Researcher: Which surface does this minibinder cover on its target, a response regulator receiver domain-containing protein from Actinomycetes?

The target sequence is MATVLIVEDDPLIASFIQKALVRRGHDVEWVQTGKAALDRIDKTGVDLQLLDLGLPDIDGLDVLRQLKERGDQTPVIVITSRSDPVDRSKAESFGVKAYLTKPFPLADLFALVDAAL

The starting binder is QESFEEIIEKFGPKNSEIAELLLALRDDPDVQRFVKLIPENPESMDEEEDEALLEILKEEKKKKQ

The two are predicted to dock like this:
Amino acid sequence: MATVLIVEDDPLIASFIQKALVRRGHDVEWVQTGKAALDRIDKTGVDLQLLDLGLPDIDGLDVLRQLKERGDQTPVIVITSRSDPVDRSKAESFGVKAYLTKPFPLADLFALVDAAL
Amino acid sequence: QESFEEIIEKFGPKNSEIAELLLALRDDPDVQRFVKLIPENPESMDEEEDEALLEILKEEKKKKQ
């Protein structure tokens, strides 16, 4: 059993992903802002982060940068509507496990989550 | 990419309760945005995905009452 942190400001998307992962046996937490994600990761116990780049307070790429500066090794899968190749390249430079653009099949997310854990 | 109406039609044979809820919520911009982002192909969704979607749609309908 792993703890997955969803960082997503859209409550319908977050709730859908959360319910699907809980049904697959994971513990799931959800935060709506980048600052909340950083605070939660600092408290440890998160095994995987699902990170949207389009957050209301700070850019999700800045979350990745700050985690790298802190030496945090929590695996990250990016899930975002941002399809710009520059954004993907930046996220990959921070060592994320995968970059999923919305819309995506849930089966792809489940496979990536399983591989990251 | 399929339109919202096409998605509703594909759910009808698979899960009529989901289709009915989507019809009831079809004018909700949050639901329209959500469905276009996830799921992309309702016929490929398994029972666990259907149940998660059903729970969300029931909750949204309660909010709109």

Modeller: It covers a hydrophobic patch around target L12, I13 and F16, bordered by charged D10, K19 and R23 and the stretch from K102 to F110. The binder presents its third and fourth helices and the loop between them. All structures and binding effects here are computed estimates that experiments would have to confirm.

Researcher: What does the substitution E60L do in the binder's fourth helix?

Modeller: Predicted binding is weaker. E60 rests against target L12, which might seem to invite a leucine, but the candidate has no reliable pose, so contacts cannot explain the loss.

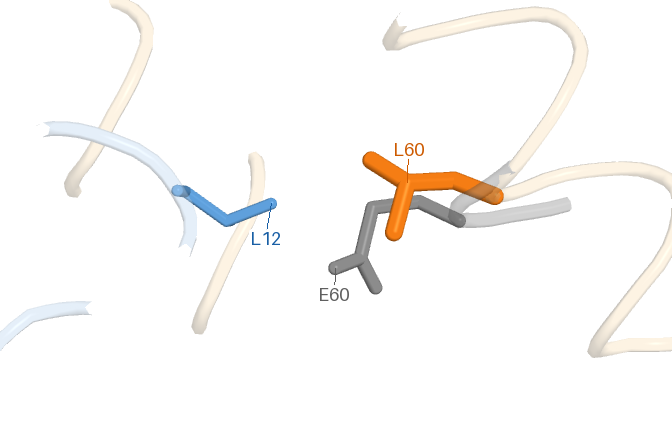
E60L beside target L12, with the old side chain gray, the new one orange and target residues blue. Only one of the repeated predictions is pictured each time, with dashes for its possible hydrogen bonds; the text counts only contacts that most of the models share.

Researcher: And R33K/F34I/K36M, in the third helix?

Modeller: The calculation disfavors it. In the parent, R33 forms a salt bridge with target D10, F34 covers target L12, I13 and F16, and K36 grazes target P103. Shortening the first two could disturb those contacts, but the new pose is uncertain and no single substitution can be blamed.

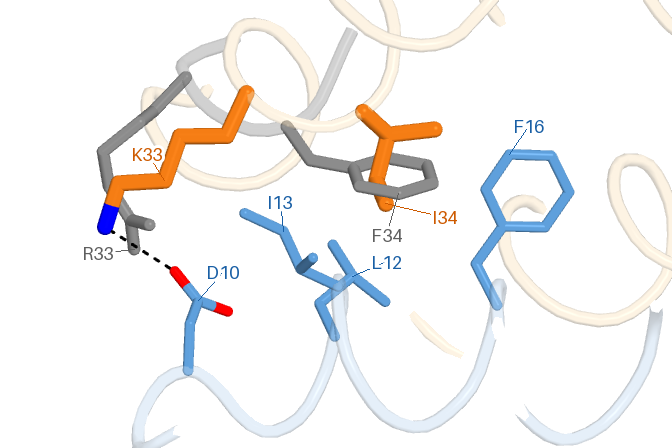
F34I and R33K with target D10, L12, I13 and F16.

Researcher: What about E49R/E51Q/I56E?

Modeller: It comes out behind in the prediction, with no dependable pose. The parent's E49 meets target L106 and F110, E51 meets R23, and I56 lies over S15, F16 and K19. Placing a charge against that aromatic ring is one possible cost.

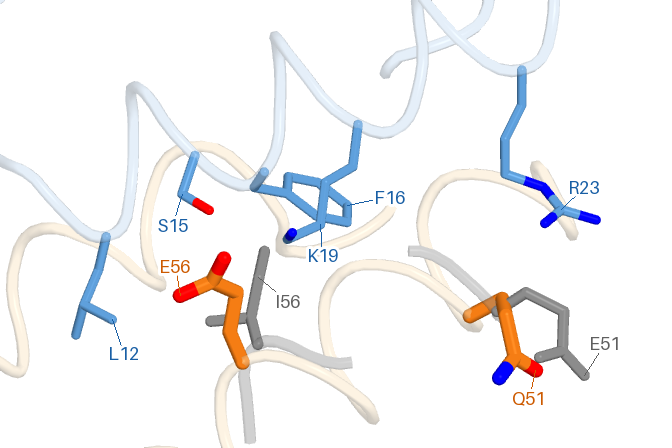
I56E and E51Q, laid onto the parent's pose, with target L12, S15, F16, K19 and R23.

Researcher: How does E40P fare, in the loop?

Modeller: It is strongly favored by the calculation and becomes the parent. E40 touches target P103, whereas P40 has no steady contact. Instead, binder P39 takes up P103 and I56 reaches target L12, while E49 leaves target L106. Proline restricts the backbone, so it may help by shaping the loop.

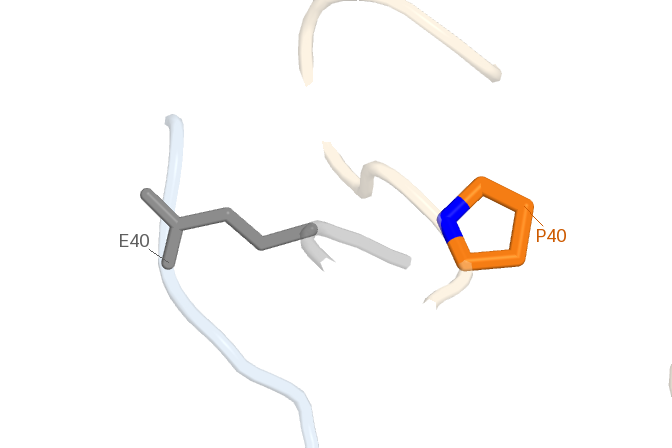
E40P, with the old binder laid onto the new pose and no target residue close enough to draw.

Researcher: What happens with F34L?

Modeller: This is expected to help, and it carries forward. Leucine covers the same target L12, I13 and F16. Binder L37 gains a backbone hydrogen bond with target F104, D46 pairs with target R24, and I38 trades target I13 for I17, though E60 leaves target L12. The smaller side chain may let the helix settle better.

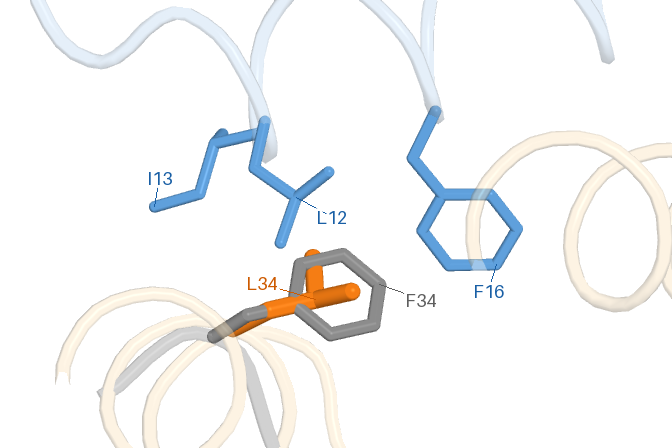
F34L against target L12, I13 and F16.

Researcher: And E49W, in the fourth helix?

Modeller: Predicted binding is much weaker. Both side chains touch target F16 and L106, but binder D46 loses its salt bridge with target R24, and E48 shifts from target R23 to F110. The bulky ring may displace its neighbours.

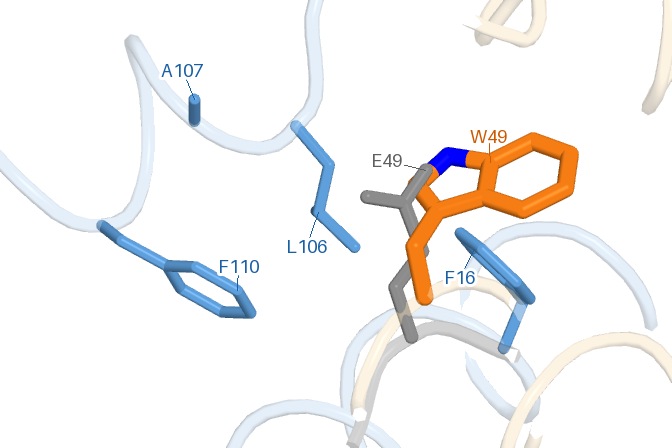
E49W among target F16, L106, A107 and F110.

Researcher: What does tryptophan do in E51W?

Modeller: The prediction is about level, so the parent stays. W51 keeps the contact with target R23 and adds K19, while binder E55 loses its salt bridges to both. Added packing may offset lost charge pairing.

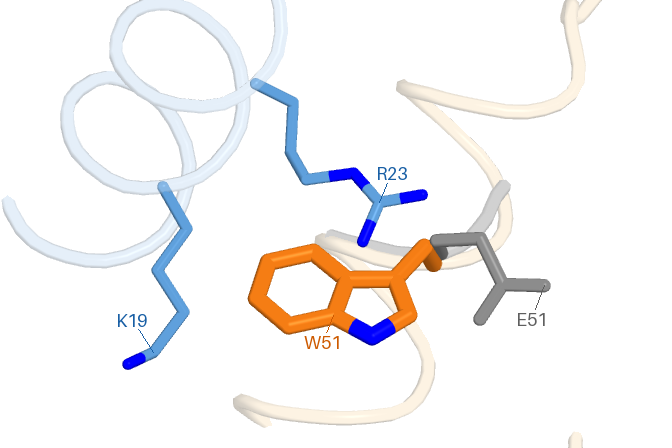
E51W beside target K19 and R23.

Researcher: How about A52M?

Modeller: It is expected to hurt badly. Alanine sits against target F16, K19 and A20, and methionine also reaches R23. However, the backbone bond to target F104 and the bridge to R24 disappear, and binder D30 approaches the like-charged target D10. The long side chain may shift the binder unfavorably.

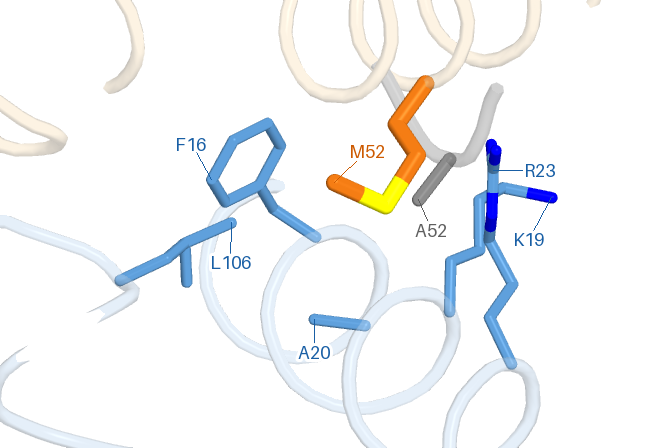
A52M with target F16, K19, A20, R23 and L106.

Researcher: And L34I/E48D/E59Q?

Modeller: That candidate falls behind in the prediction. I34 keeps leucine's partners, and D48 gains a salt bridge with target R23 as binder E55 loses one. Neutral Q59 gives up the bridge to target K19. That loss or isoleucine's different shape could matter, but neither is isolated.

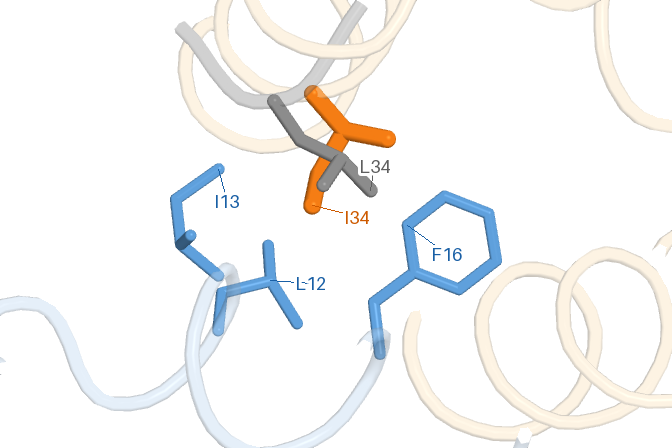
L34I against target L12, I13 and F16.

Researcher: What comes of D30S, in the third helix?

Modeller: Predicted binding is essentially unchanged, and the parent remains. Aspartate and serine both just brush target L12, so this position seems peripheral.

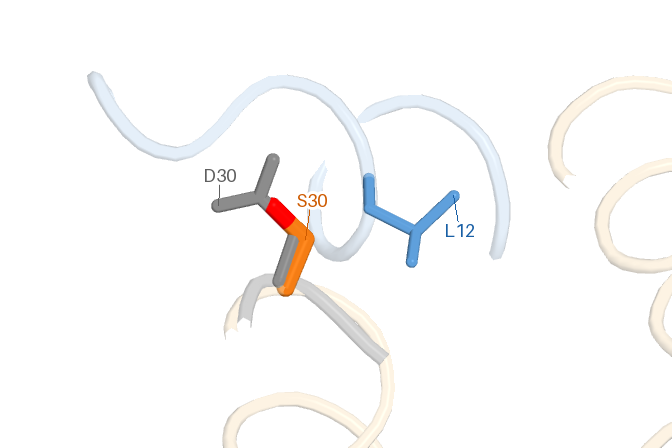
D30S near target L12.

Researcher: And L37S?

Modeller: The calculation rates it about equal, so leucine stays. Serine still touches target I13 and K102 and keeps the hydrogen bond to F104. That bond uses the backbone, which may explain why a small polar residue suffices.

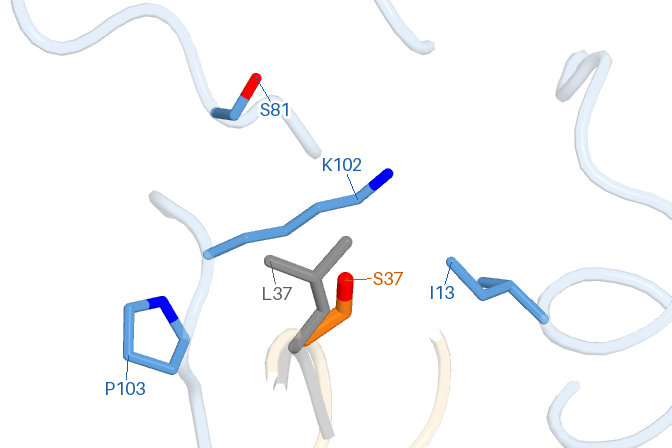
L37S with target I13, S81, K102 and P103.

Researcher: What about K14R/I18L/D50I?

Modeller: The prediction hardly moves, and nothing carries forward. These positions, in the first, second and fourth helices, make no steady target contact before or after. Elsewhere, a salt bridge from binder E48 to target R23 appears as the one from D46 to R24 goes.

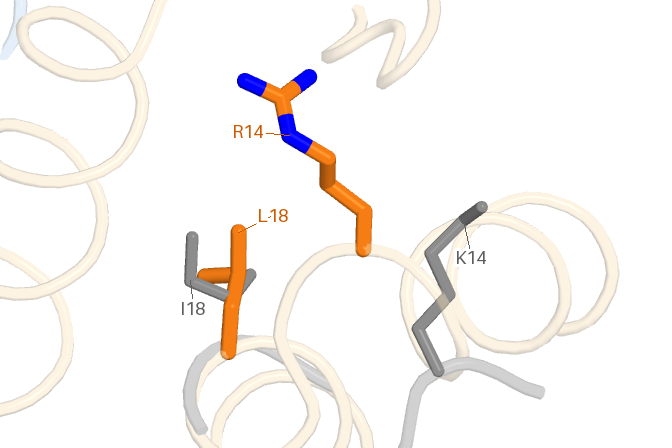
K14R and I18L, with the old binder laid onto the new pose and no target residue close enough to draw.

Researcher: How does E55V compare?

Modeller: It roughly ties with the parent in the prediction and is not kept. Valine still lies against target K19 but cannot form glutamate's salt bridges with K19 and R23. Binder E48 picks up R23, perhaps compensating.

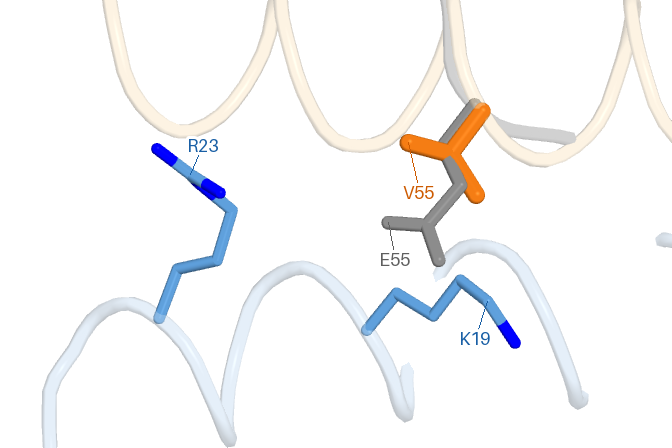
E55V beside target K19 and R23.

Researcher: And I38T/P39V/A52I?

Modeller: It comes out ahead in the prediction and becomes the parent. I52 adds target R23 to alanine's contacts. T38 keeps target F16 and gains I13, giving up I17, F104 and L106. V39 only grazes target P103, while binder P40 now lies along P103, F104 and P105.

Binder L34 loses target F16, and the backbone bond to F104 and D46's bridge to R24 go too. The reseated loop and compact, branched I52 may outweigh those losses, but the three substitutions share the credit.

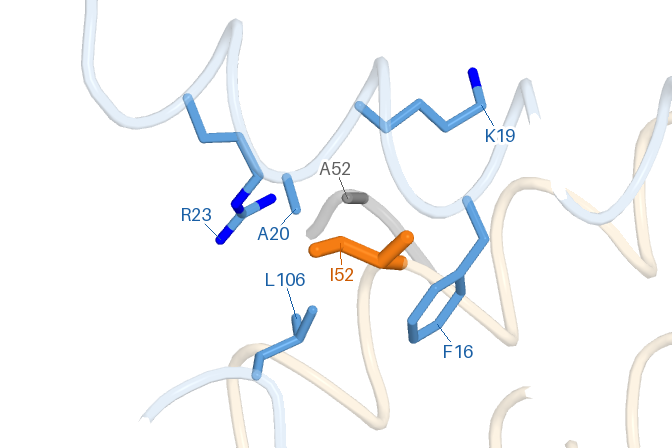
A52I with target F16, K19, A20, R23 and L106.

Researcher: What does D30S do on this parent?

Modeller: There is no clear predicted change, so D30 stays. Either residue only skims target L12, and binder E48 loses its bridge to target R23 at no evident cost.

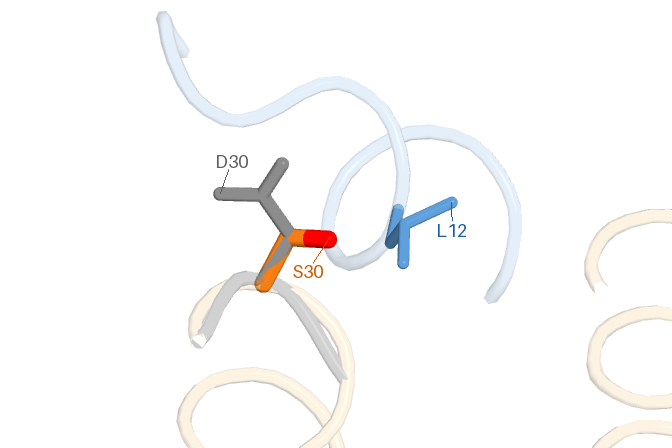
D30S beside target L12.

Researcher: What about E51Q/I52E/E55R?

Modeller: The calculation strongly disfavors it, and gives no trustworthy pose. The parent's E51 and E55 pair with target R23 and K19, and I52 covers target F16 and A20. Removing both acids, facing lysine with arginine and putting a charge on the hydrophobic patch could each contribute.

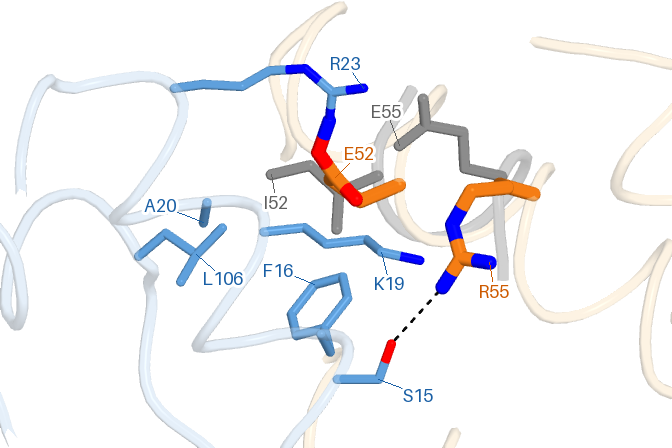
I52E and E55R with target S15, F16, K19, A20, R23 and L106.

Researcher: And L37F/I52Y/E55D?

Modeller: Predicted binding weakens. F37 additionally reaches target S81 and Y52 reaches L106, but the shorter D55 loses the bridge to target K19. Binder L34 also leaves target I13, and E48 leaves R24 and F110. Since E55V was tolerated earlier, crowding by the rings is plausible, though unproven.

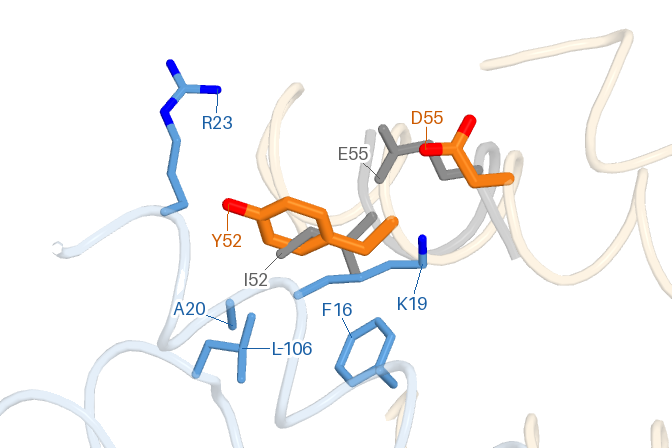
I52Y and E55D with target F16, K19, A20, R23 and L106.

Researcher: How does L37S fare here?

Modeller: It makes little difference to the prediction, and the parent stands. Serine keeps target I13 and K102, although binder L34 and T38 lose I13. The backbone bond to F104 is absent here, so it cannot be the whole reason serine is tolerated.

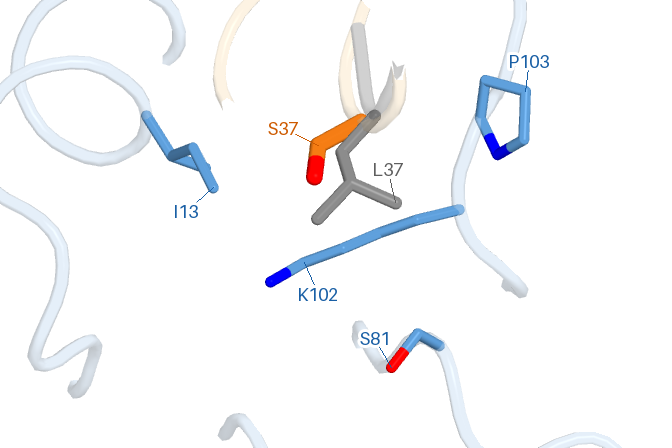
L37S among target I13, S81, K102 and P103.

Researcher: And L37I/L53T/E55H?

Modeller: It lands far behind in the prediction, in a different pose. I37 loses target I13 and K102, T53 loses leucine's light touch on target F16, and H55 moves from target K19 to F104 and P105. With the whole binder repositioned, the contacts cannot single out a cause.

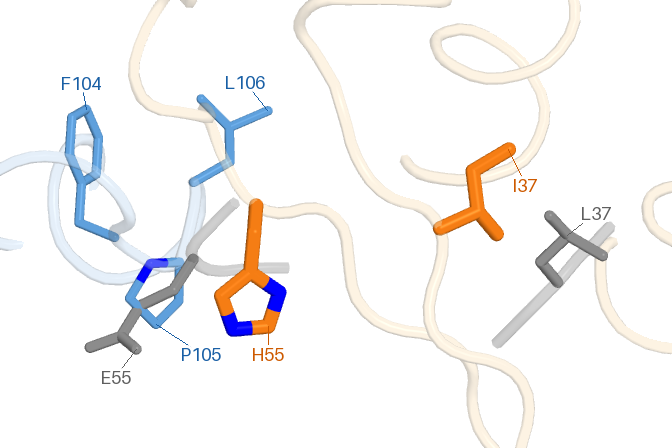
E55H and L37I, with the old binder laid onto the new pose, near target F104, P105 and L106.

Researcher: Which design is best overall?

Modeller: The one carrying F34L/I38T/P39V/E40P/A52I. Its predicted binding is much stronger than the starting binder's, and its modelled interface is confident.

Its sequence is QESFEEIIEKFGPKNSEIAELLLALRDDPDVQRLVKLTVPNPESMDEEEDEILLEILKEEKKKKQ

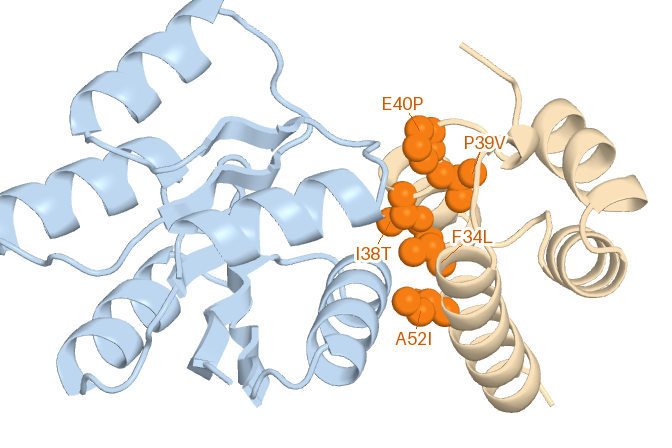
The final complex, with the target pale blue, the binder pale orange and side chains that differ from the start as orange spheres.

Researcher: What does this target want from a binder?

Modeller: The predictions favor moderately sized side chains over target L12, I13 and F16: leucine at binder position 34 and isoleucine at 56, with threonine at 38 and isoleucine at 52 supported only in combination with V39. They strongly favor proline at 40, which ends up against target P103 to P105.

Around that core, the favored design pairs binder R33 with target D10, and sets E48, E51, E55 and E59 against the basic K19, R23 and R24. Binder E49 hydrogen-bonds to the backbone of target L106, and E60 rests on target L12. Individually, positions 51 and 55 tolerate losing their charge, and 30 and 37 accept serine.

The predictions argue against tryptophan at 49, methionine at 52 and leucine at 60 and, less certainly, against charges at 52 or 56 and removing several acids together. Reaching more target residues is not enough if the surrounding fit suffers.